The target is a cold-shock domain (CSD) protein from Kutzneria. Its site combines aromatic side chains on β-strands with glycine- and lysine-bearing loops and a short helix.

Target sequence: MAEGTVTWWHGGKGYGFVCPDGGGPDLTVYFTQLRDGLTKLVQGDRVSYELVTTSKGPLVVNVRTAVDHERK

Starting antibody Fv: VH: EVQLVESGGGLVQPGGSLRLSCAASGYTSTEYYDHWVRQAPGKGLEWIGGINVQIDLEIFSPKFKGRFTISADTSKNTAYLQMNSLRAEDTAVYYCARLDLLSLRSYWGQGTLVTVSS VL: DIQMTQSPSSLSASVGDRVTITCRASSSDDDDEYHWYQQKPGKAPKLLIYSATTLQSGVPSRFSGSRSGTDFTLTISSLQPEDFATYYCQQEDSSTFVATFGQGTKVEIK

Predicted structure:
């Protein structure tokens, strides 16, 4: 499980980008992988996710709101 | 250079079918959205529907659902518009377009004319 | 069904004029997407502005877009000879992902 920050969201096509905490290029996230009742992402949101390899290439799956207990 | 080329247009009788093709060349990314837009002579643009093959997502304008289908063959870098039960009001220039989901660049073909007439 | 109404349907202008085209959505959600396209006779449409305000790469800075509620505006600050064309707005519904074009605005030489 990895974490990142949402950099952009396209409401009209249901996708956007996440900047990984561990570095590297932004990852594409599709609405079909949002979990826990999420229907969209917002720039600046903190998310957790998994990265899997598929026959159609890498896919970000199981996207959830990241919890930061330290802030509170 | 990226190019989209539509083909398969022509004259067809009412009630007939046509399959339009949209072949992309010079495009190597895997994250894109293909869509079809038509324009009747002297009229405005009308969106038909689109496809994201990577996530098996197809979206249609309610007007065309049931008569038109969109598909793709990624091995040929080609999208298709299957049109059935054609009517005179389907006479239009049909454009294909591709949105690169990473760069947000939009590519368009030059259109293919479909004429539905007896 | 969403309707996009453009105003005006046509206008005449001179080179150097400021041109404003308005598009009104019959219904909108804050997450819906709005775009502006340019089309010249015999050519495919060209995306000018996406997400209401963001210029597509390669589009001159004289083009700008804005949103106020369900009203969306395309402005050309100083019209150039190559800007005489028909302009279309488009909404993309954030719930259904269905796209809808406005009826178009033709910008002609005065």
């Amino acid at each position: 499980m990895a974490e990142g920050t949402v950099t952009w969201w396209h409401g009209g096509k249901g996708y956007g980008f996440v900047c990984p905490d561990g570095g590297g290029p932004d990852l594409t996230v599709y609405f079909t992988q949002l979990r826990d009742g999420l229907t969209k992402l917002v720039q600046g949101d903190r998310v957790s996710y998994e990265l899997v390899t598929t026959s159609k290439g890498p896919l970000v799956v199981n996207v959830r709101t990241a919890v930061d207990h330290e802030r509170k | 250079e990226v190019q989209l080329v539509e083909s398969g247009g022509g004259l067809v009788q009412p009630g007939g079918s046509l399959r339009l093709s949209c072949a992309a060349s010079g495009y190597t990314s895997t994250e894109y959205y293909d869509h079809w837009v038509r324009q009747a002579p002297g009229k405005g643009l009308e969106w038909i529907g689109g496809i994201n093959v990577q996530i098996d997502l197809e979206i249609f304008s309610p007007k065309f659902k049931g008569r038109f289908t969109i598909s793709a063959d990624t091995s040929k870098n080609t999208a298709y518009l299957q049109m059935n039960s054609l009517r005179a009001e389907d006479t239009a220039v049909y454009y294909c377009a591709r949105l690169d989901l990473l760069s947000l660049r939009s590519y368009w073909g030059q259109g293919t004319l479909v004429t539905v007439s007896s | 069904d969403i309707q996009m109404t453009q105003s005006p349907s046509s206008l005449s202008a001179s080179v150097g004029d400021r041109v404003t085209i308005t598009c009104r959505a019959s219904s909108s959600d804050d997450d819906d997407e709005y775009h502006w396209y340019q089309q010249k006779p015999g050519k495919a449409p060209k995306l000018l502005i996406y997400s209401a305000t963001t210029l597509q790469s390669g589009v001159p800075s004289r083009f700008s877009g804005s949103r106020s509620g369900t009203d969306f505006t395309l402005t050309i600050s100083s019209l150039q000879p190559e800007d005489f064309a028909t302009y279309y707005c488009q909404q993309e519904d954030s719930s259904t992902f269905v796209a809808t074009f406005g009826q178009g605005t033709k910008v002609e030489i005065k």

Numbering is sequential along each chain. Antibody residues carry VH or VL, and all others are the target's. Every structure and binding outcome here is computed rather than measured.

## Candidate 1

With VH E31V and VL F97L, predicted affinity is far lower than for the starting design, our running best. VH E31 in CDR-H1 hydrogen-bonds to T28, which valine's side chain cannot do, and VL F97 in CDR-L3 lies against G12, K13, G14 and F31. The candidate has no reliable pose, so its contacts are unknown.

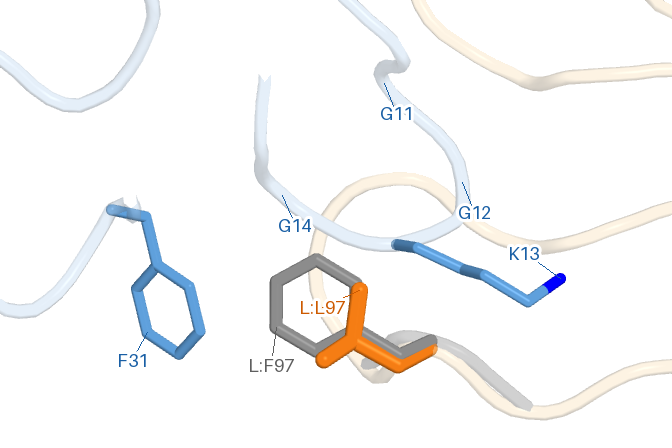
VL F97L, overlaid on the earlier pose near target G12–G14 and F31, with the old side chain gray, the new orange and the target blue. In every panel, a dashed line is a polar contact in that particular model; the discussion ignores those that don't recur across predictions.

## Candidate 2

VH V53E with VL F97L is predicted to impair binding severely. VH V53 in CDR-H2 has no stable target contact to lose, which casts suspicion on the shared leucine, but the pose is again uncertain.

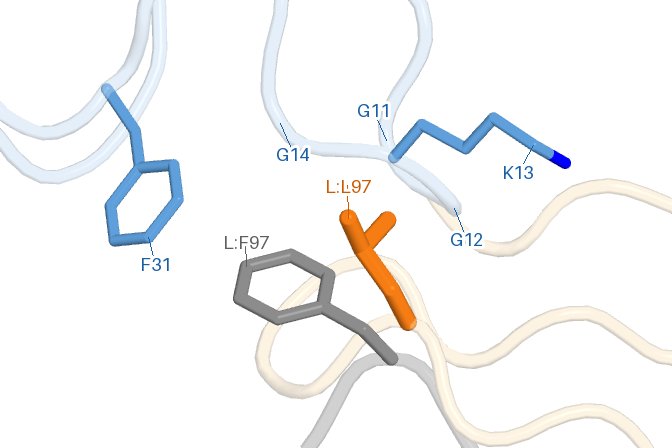
VL F97L, overlaid on the earlier pose near target G12–G14 and F31.

## Candidate 3

For VH Q54E and VL F97L, the predicted effect is strongly negative, with no dependable pose. VH Q54 only grazes Y30 and K56. Leucine is common to these setbacks and may fit the glycine loop poorly, though it is never tested alone.

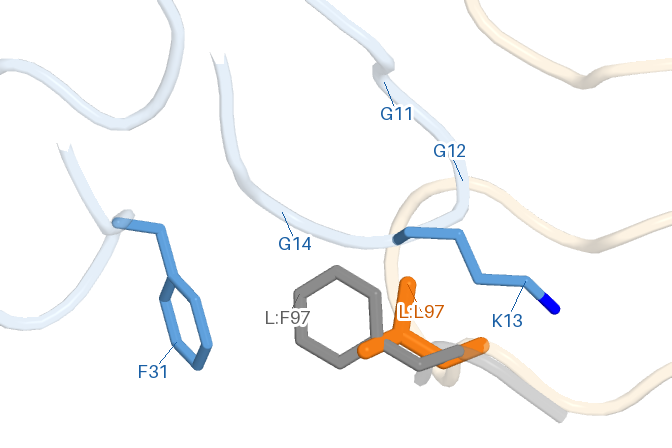
VL F97L beside target G12–G14 and F31.

## Candidate 4

VL E33K and VL F97Y make the modelled interface deteriorate sharply, leaving its geometry unresolved. VL E33 in CDR-L1 rests on H10–G12 and hydrogen-bonds to G11's backbone. Lysine could be repelled by this lysine-bearing loop, or tyrosine's hydroxyl could crowd it.

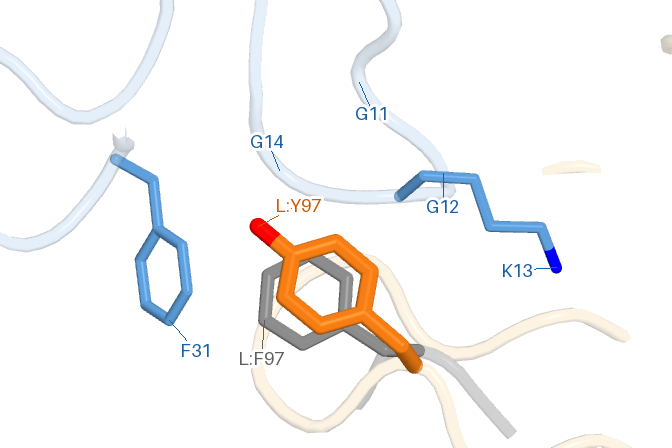
VL F97Y beside target G12–G14 and F31.

## Candidate 5

With VH L99D and VL S94D, predicted affinity is higher. In CDR-H3, VH D99 keeps leucine's packing on K13 and adds a salt bridge to it. VL D94 stays against G11 and pairs with K40, while VL E33 loses its G11 packing. Charge complementarity plausibly helps, though neither edit is isolated. Both enter the running best.

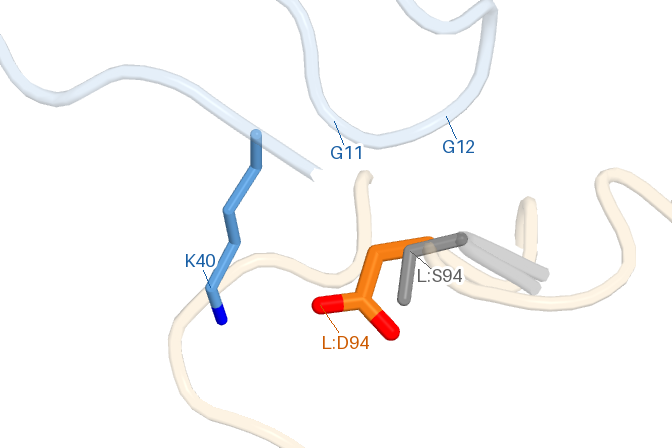
VL S94D near target G11, G12 and K40.

## Candidate 6

On adding VH N52F, the modelled interface improves. Asparagine merely brushes Y30, whereas phenylalanine packs against both Y30 and K13, probably filling space between the ring and lysine's hydrocarbon stem. Nearby, hydrogen bonds form from the VH V53 backbone to K56, and from VH Q54 to Y30 and P58's backbone. Some packing on T28, T32 and G12 is lost. The edit is carried forward.

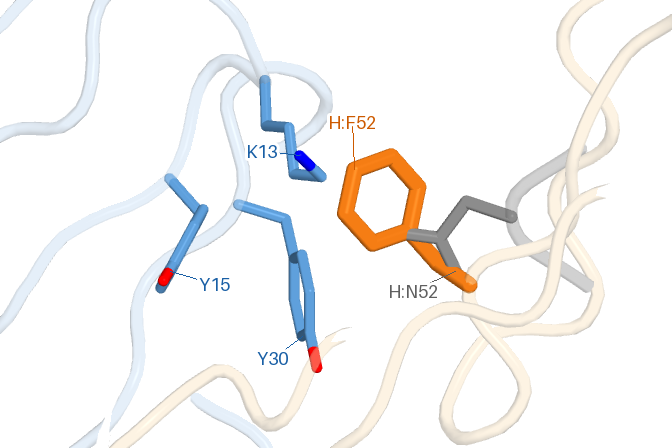
VH N52F among target K13, Y15 and Y30.

## Candidate 7

VH T30S leaves predicted affinity about level. Neither residue steadily touches the target. VH Q54 loses its contacts with Y30 and P58, suggesting these are dispensable. The running best keeps threonine.

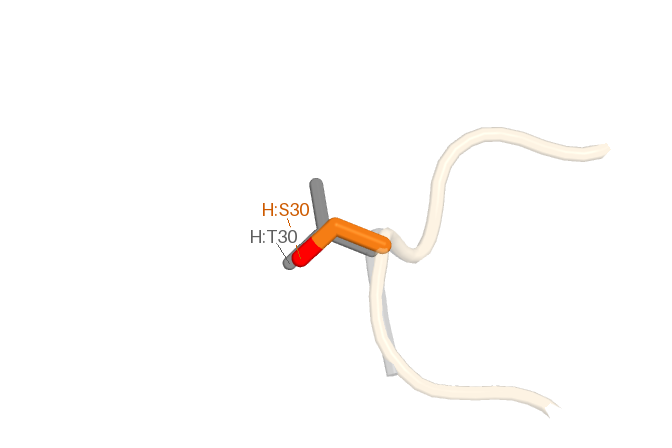
VH T30S, with no target residue close enough to draw.

## Candidate 8

The predicted effect of VH E31D and VH L101R is strongly negative. VH D31 hydrogen-bonds to Y30 as well as T28. VH R101 keeps leucine's backbone hydrogen bond and packing with Y15, but leaves Y30 for F17 and T28. Replacing a hydrophobic group between tyrosines with a charge may be costly, though the contacts hardly explain so large a drop. Neither edit is kept.

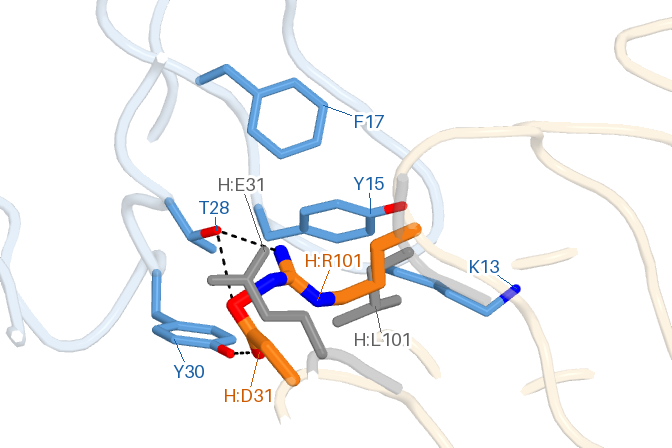
VH L101R and VH E31D near target Y15, F17, T28 and Y30.

## Candidate 9

VH L101A is predicted to impair binding and is dropped. Alanine retains the Y15 contacts but cannot reach Y30, and new packing elsewhere on Y15, T28 and T32 does not compensate. VH Q54 also lets go of Y30 and P58, but that was tolerated in candidate 7, so leucine's lost packing is the likelier cause.

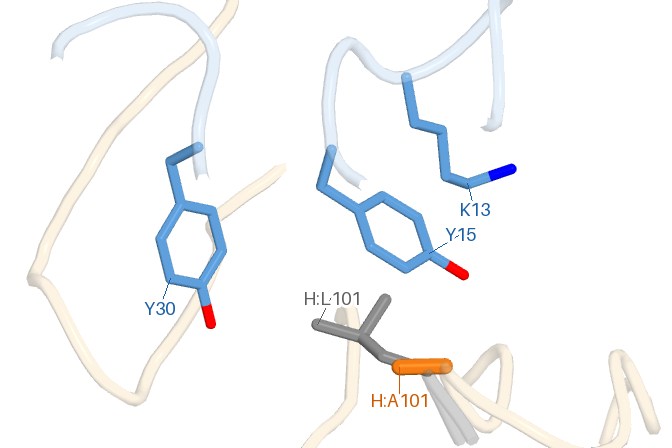
VH L101A near target K13, Y15 and Y30.

## Candidate 10

VH L102R with the reversion VL D94S is predicted to improve binding. Arginine preserves leucine's packing on F17 and adds hydrogen bonds to T28 and D26's backbone; its long stem and polar tip seem suited to this mixed surface. At VL 94, both residues simply touch G11, the K40 salt bridge having already lapsed. VH T30 and framework VH T74 also gain contact with K56. Both edits join the running best.

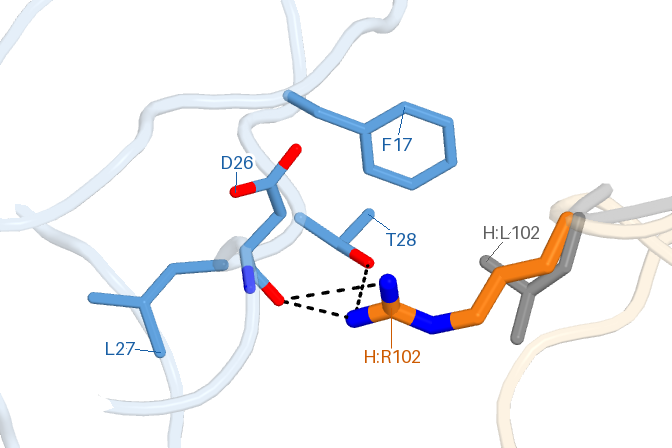
VH L102R beside target F17, D26 and T28.

## Candidate 11

The predicted effect of VH V53G is neutral. The hydrogen bond to K56 uses this residue's backbone, so glycine preserves it. Valine stays in the running best.

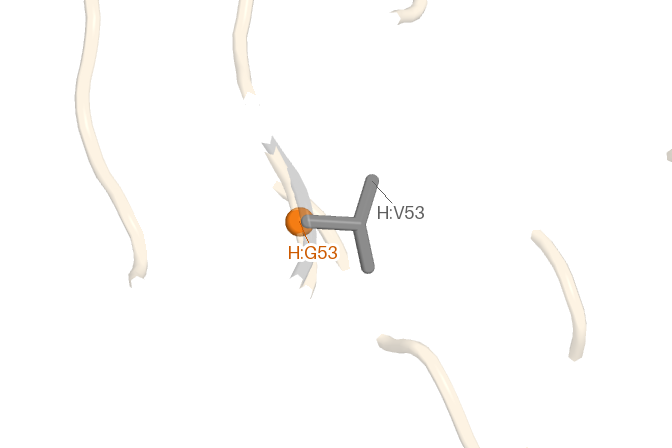
VH V53G, with no target residue close enough to draw.

## Candidate 12

With VH D99F and VH L104F, predicted affinity barely moves. VH F99 packs on K13 without the salt bridge, while VH F104 extends leucine's W8 contact to F17. Added packing may offset the lost charge pair, or both may matter little. Neither edit is retained.

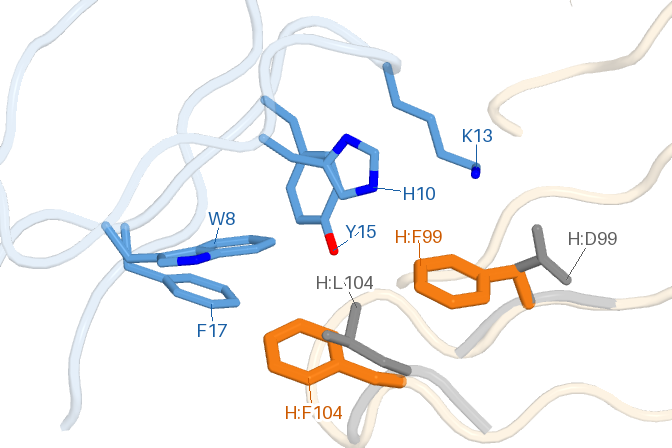
VH L104F and VH D99F near target W8, K13 and F17.

## Candidate 13

VH R102H and VH L104I have an essentially neutral predicted effect. Histidine keeps the F17 packing and T28 hydrogen bond but misses D26, suggesting that bond is optional. Isoleucine covers W8 as leucine does. The running best stands.

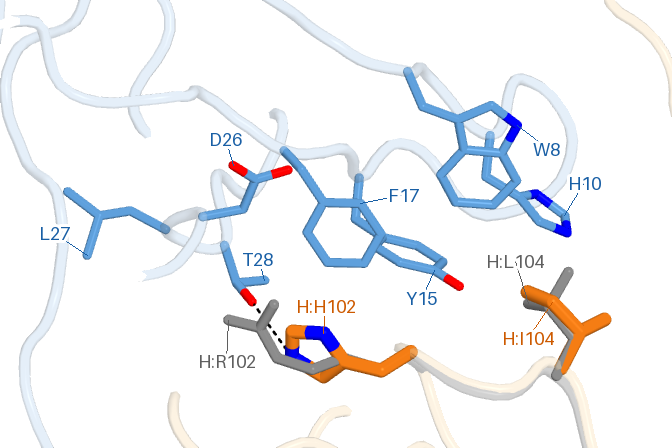
VH R102H and VH L104I near target W8, F17, D26 and T28.

## Candidate 14

After VL D31E and VL F97I, the modelled interface is about as good as before, and neither is adopted. Glutamate preserves the K40 salt bridge. Isoleucine holds K13 and F31 while trading G14 for G12, so a ring appears unnecessary here. The contacts do not explain why leucine fared differently, though its partner edits and background differed.

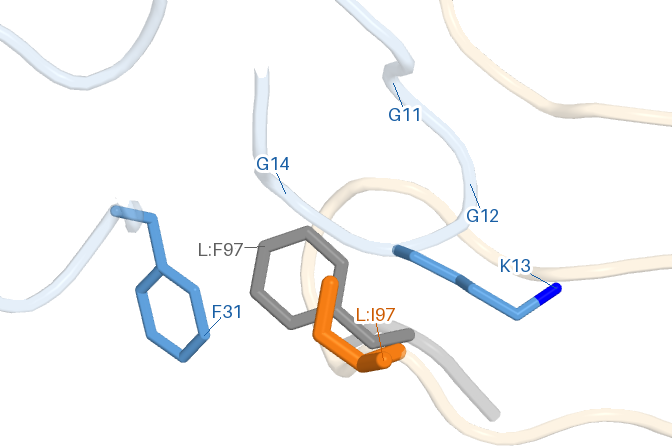
VL F97I beside target G12–G14 and F31.

## Candidate 15

VH T30I with VL F97I yields similar predicted affinity to the running best, which stays. VH I30 cannot make threonine's hydrogen bond to the K56 backbone, and VH T74 loses its K56 packing, so both contacts seem peripheral. VL I97 packs as in candidate 14.

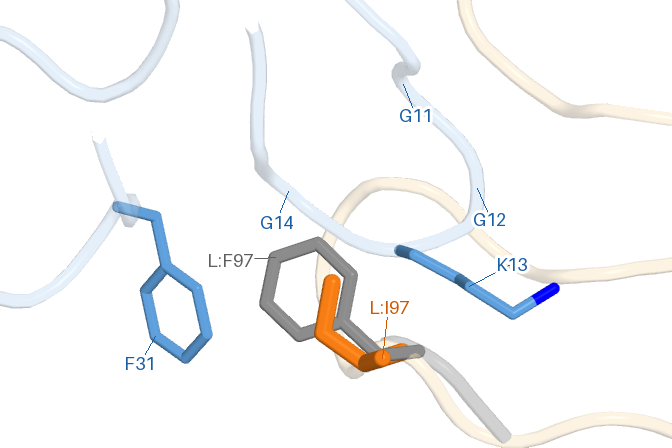
VL F97I near target G12–G14 and F31.

## Candidate 16

With VH Y33R and VL F97G, the modelled interface deteriorates. Tyrosine's packing on K13 gives way to a positive charge beside that lysine, and VH F52 and VH D99 both lose hold of it. Glycine gives up the K13, G14 and F31 packing and only skims G12. Repulsion and an emptied space could both contribute. Neither edit is kept.

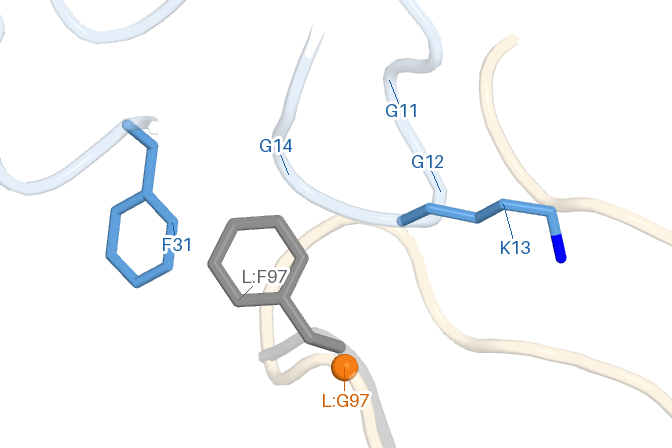
VL F97G beside target G12–G14 and F31.

## What the target wants

The overall best is candidate 10, which differs from the start by VH N52F, VH L99D and VH L102R. Its modelled interface is confident and its predicted affinity far higher.

Final sequence: VH: EVQLVESGGGLVQPGGSLRLSCAASGYTSTEYYDHWVRQAPGKGLEWIGGIFVQIDLEIFSPKFKGRFTISADTSKNTAYLQMNSLRAEDTAVYYCARDDLRSLRSYWGQGTLVTVSS VL: DIQMTQSPSSLSASVGDRVTITCRASSSDDDDEYHWYQQKPGKAPKLLIYSATTLQSGVPSRFSGSRSGTDFTLTISSLQPEDFATYYCQQEDSSTFVATFGQGTKVEIK

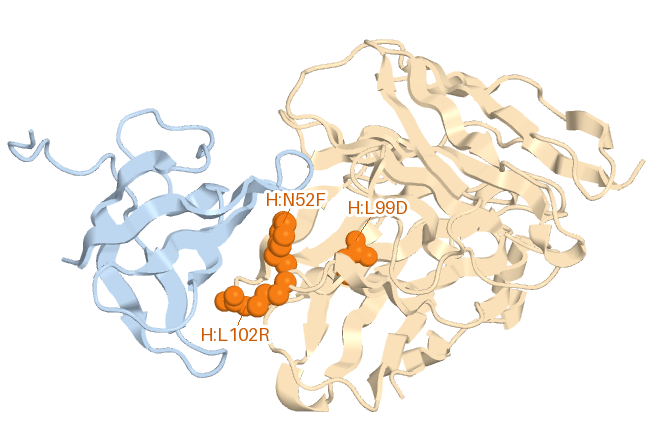
The final complex, with the target pale blue, the antibody pale orange and side chains changed from the start as orange spheres.

The predictions favor surrounding K13 with aromatic rings at VH 33 and VH 52 and acids at VH 99 and VL 92, although phenylalanine at VH 99 is tolerated alongside VH L104F. The clearest single-edit evidence supports hydrophobic packing on Y30, from phenylalanine at VH 52 and leucine at VH 101, which also engages Y15.

They also favor arginine or histidine at VH 102 to cover F17 and hydrogen-bond to T28, a sizeable hydrophobe at VH 104 against W8, and phenylalanine or isoleucine at VL 97 against K13 and F31. Either acid at VL 31 pairs with K40, while VH 30 and VH 53 tolerate some variation.

The predictions argue against shrinking VH 101. On evidence from paired edits only, they also discourage positive charge at VH 33, VH 101 or VL 33, and leucine, tyrosine or glycine at VL 97.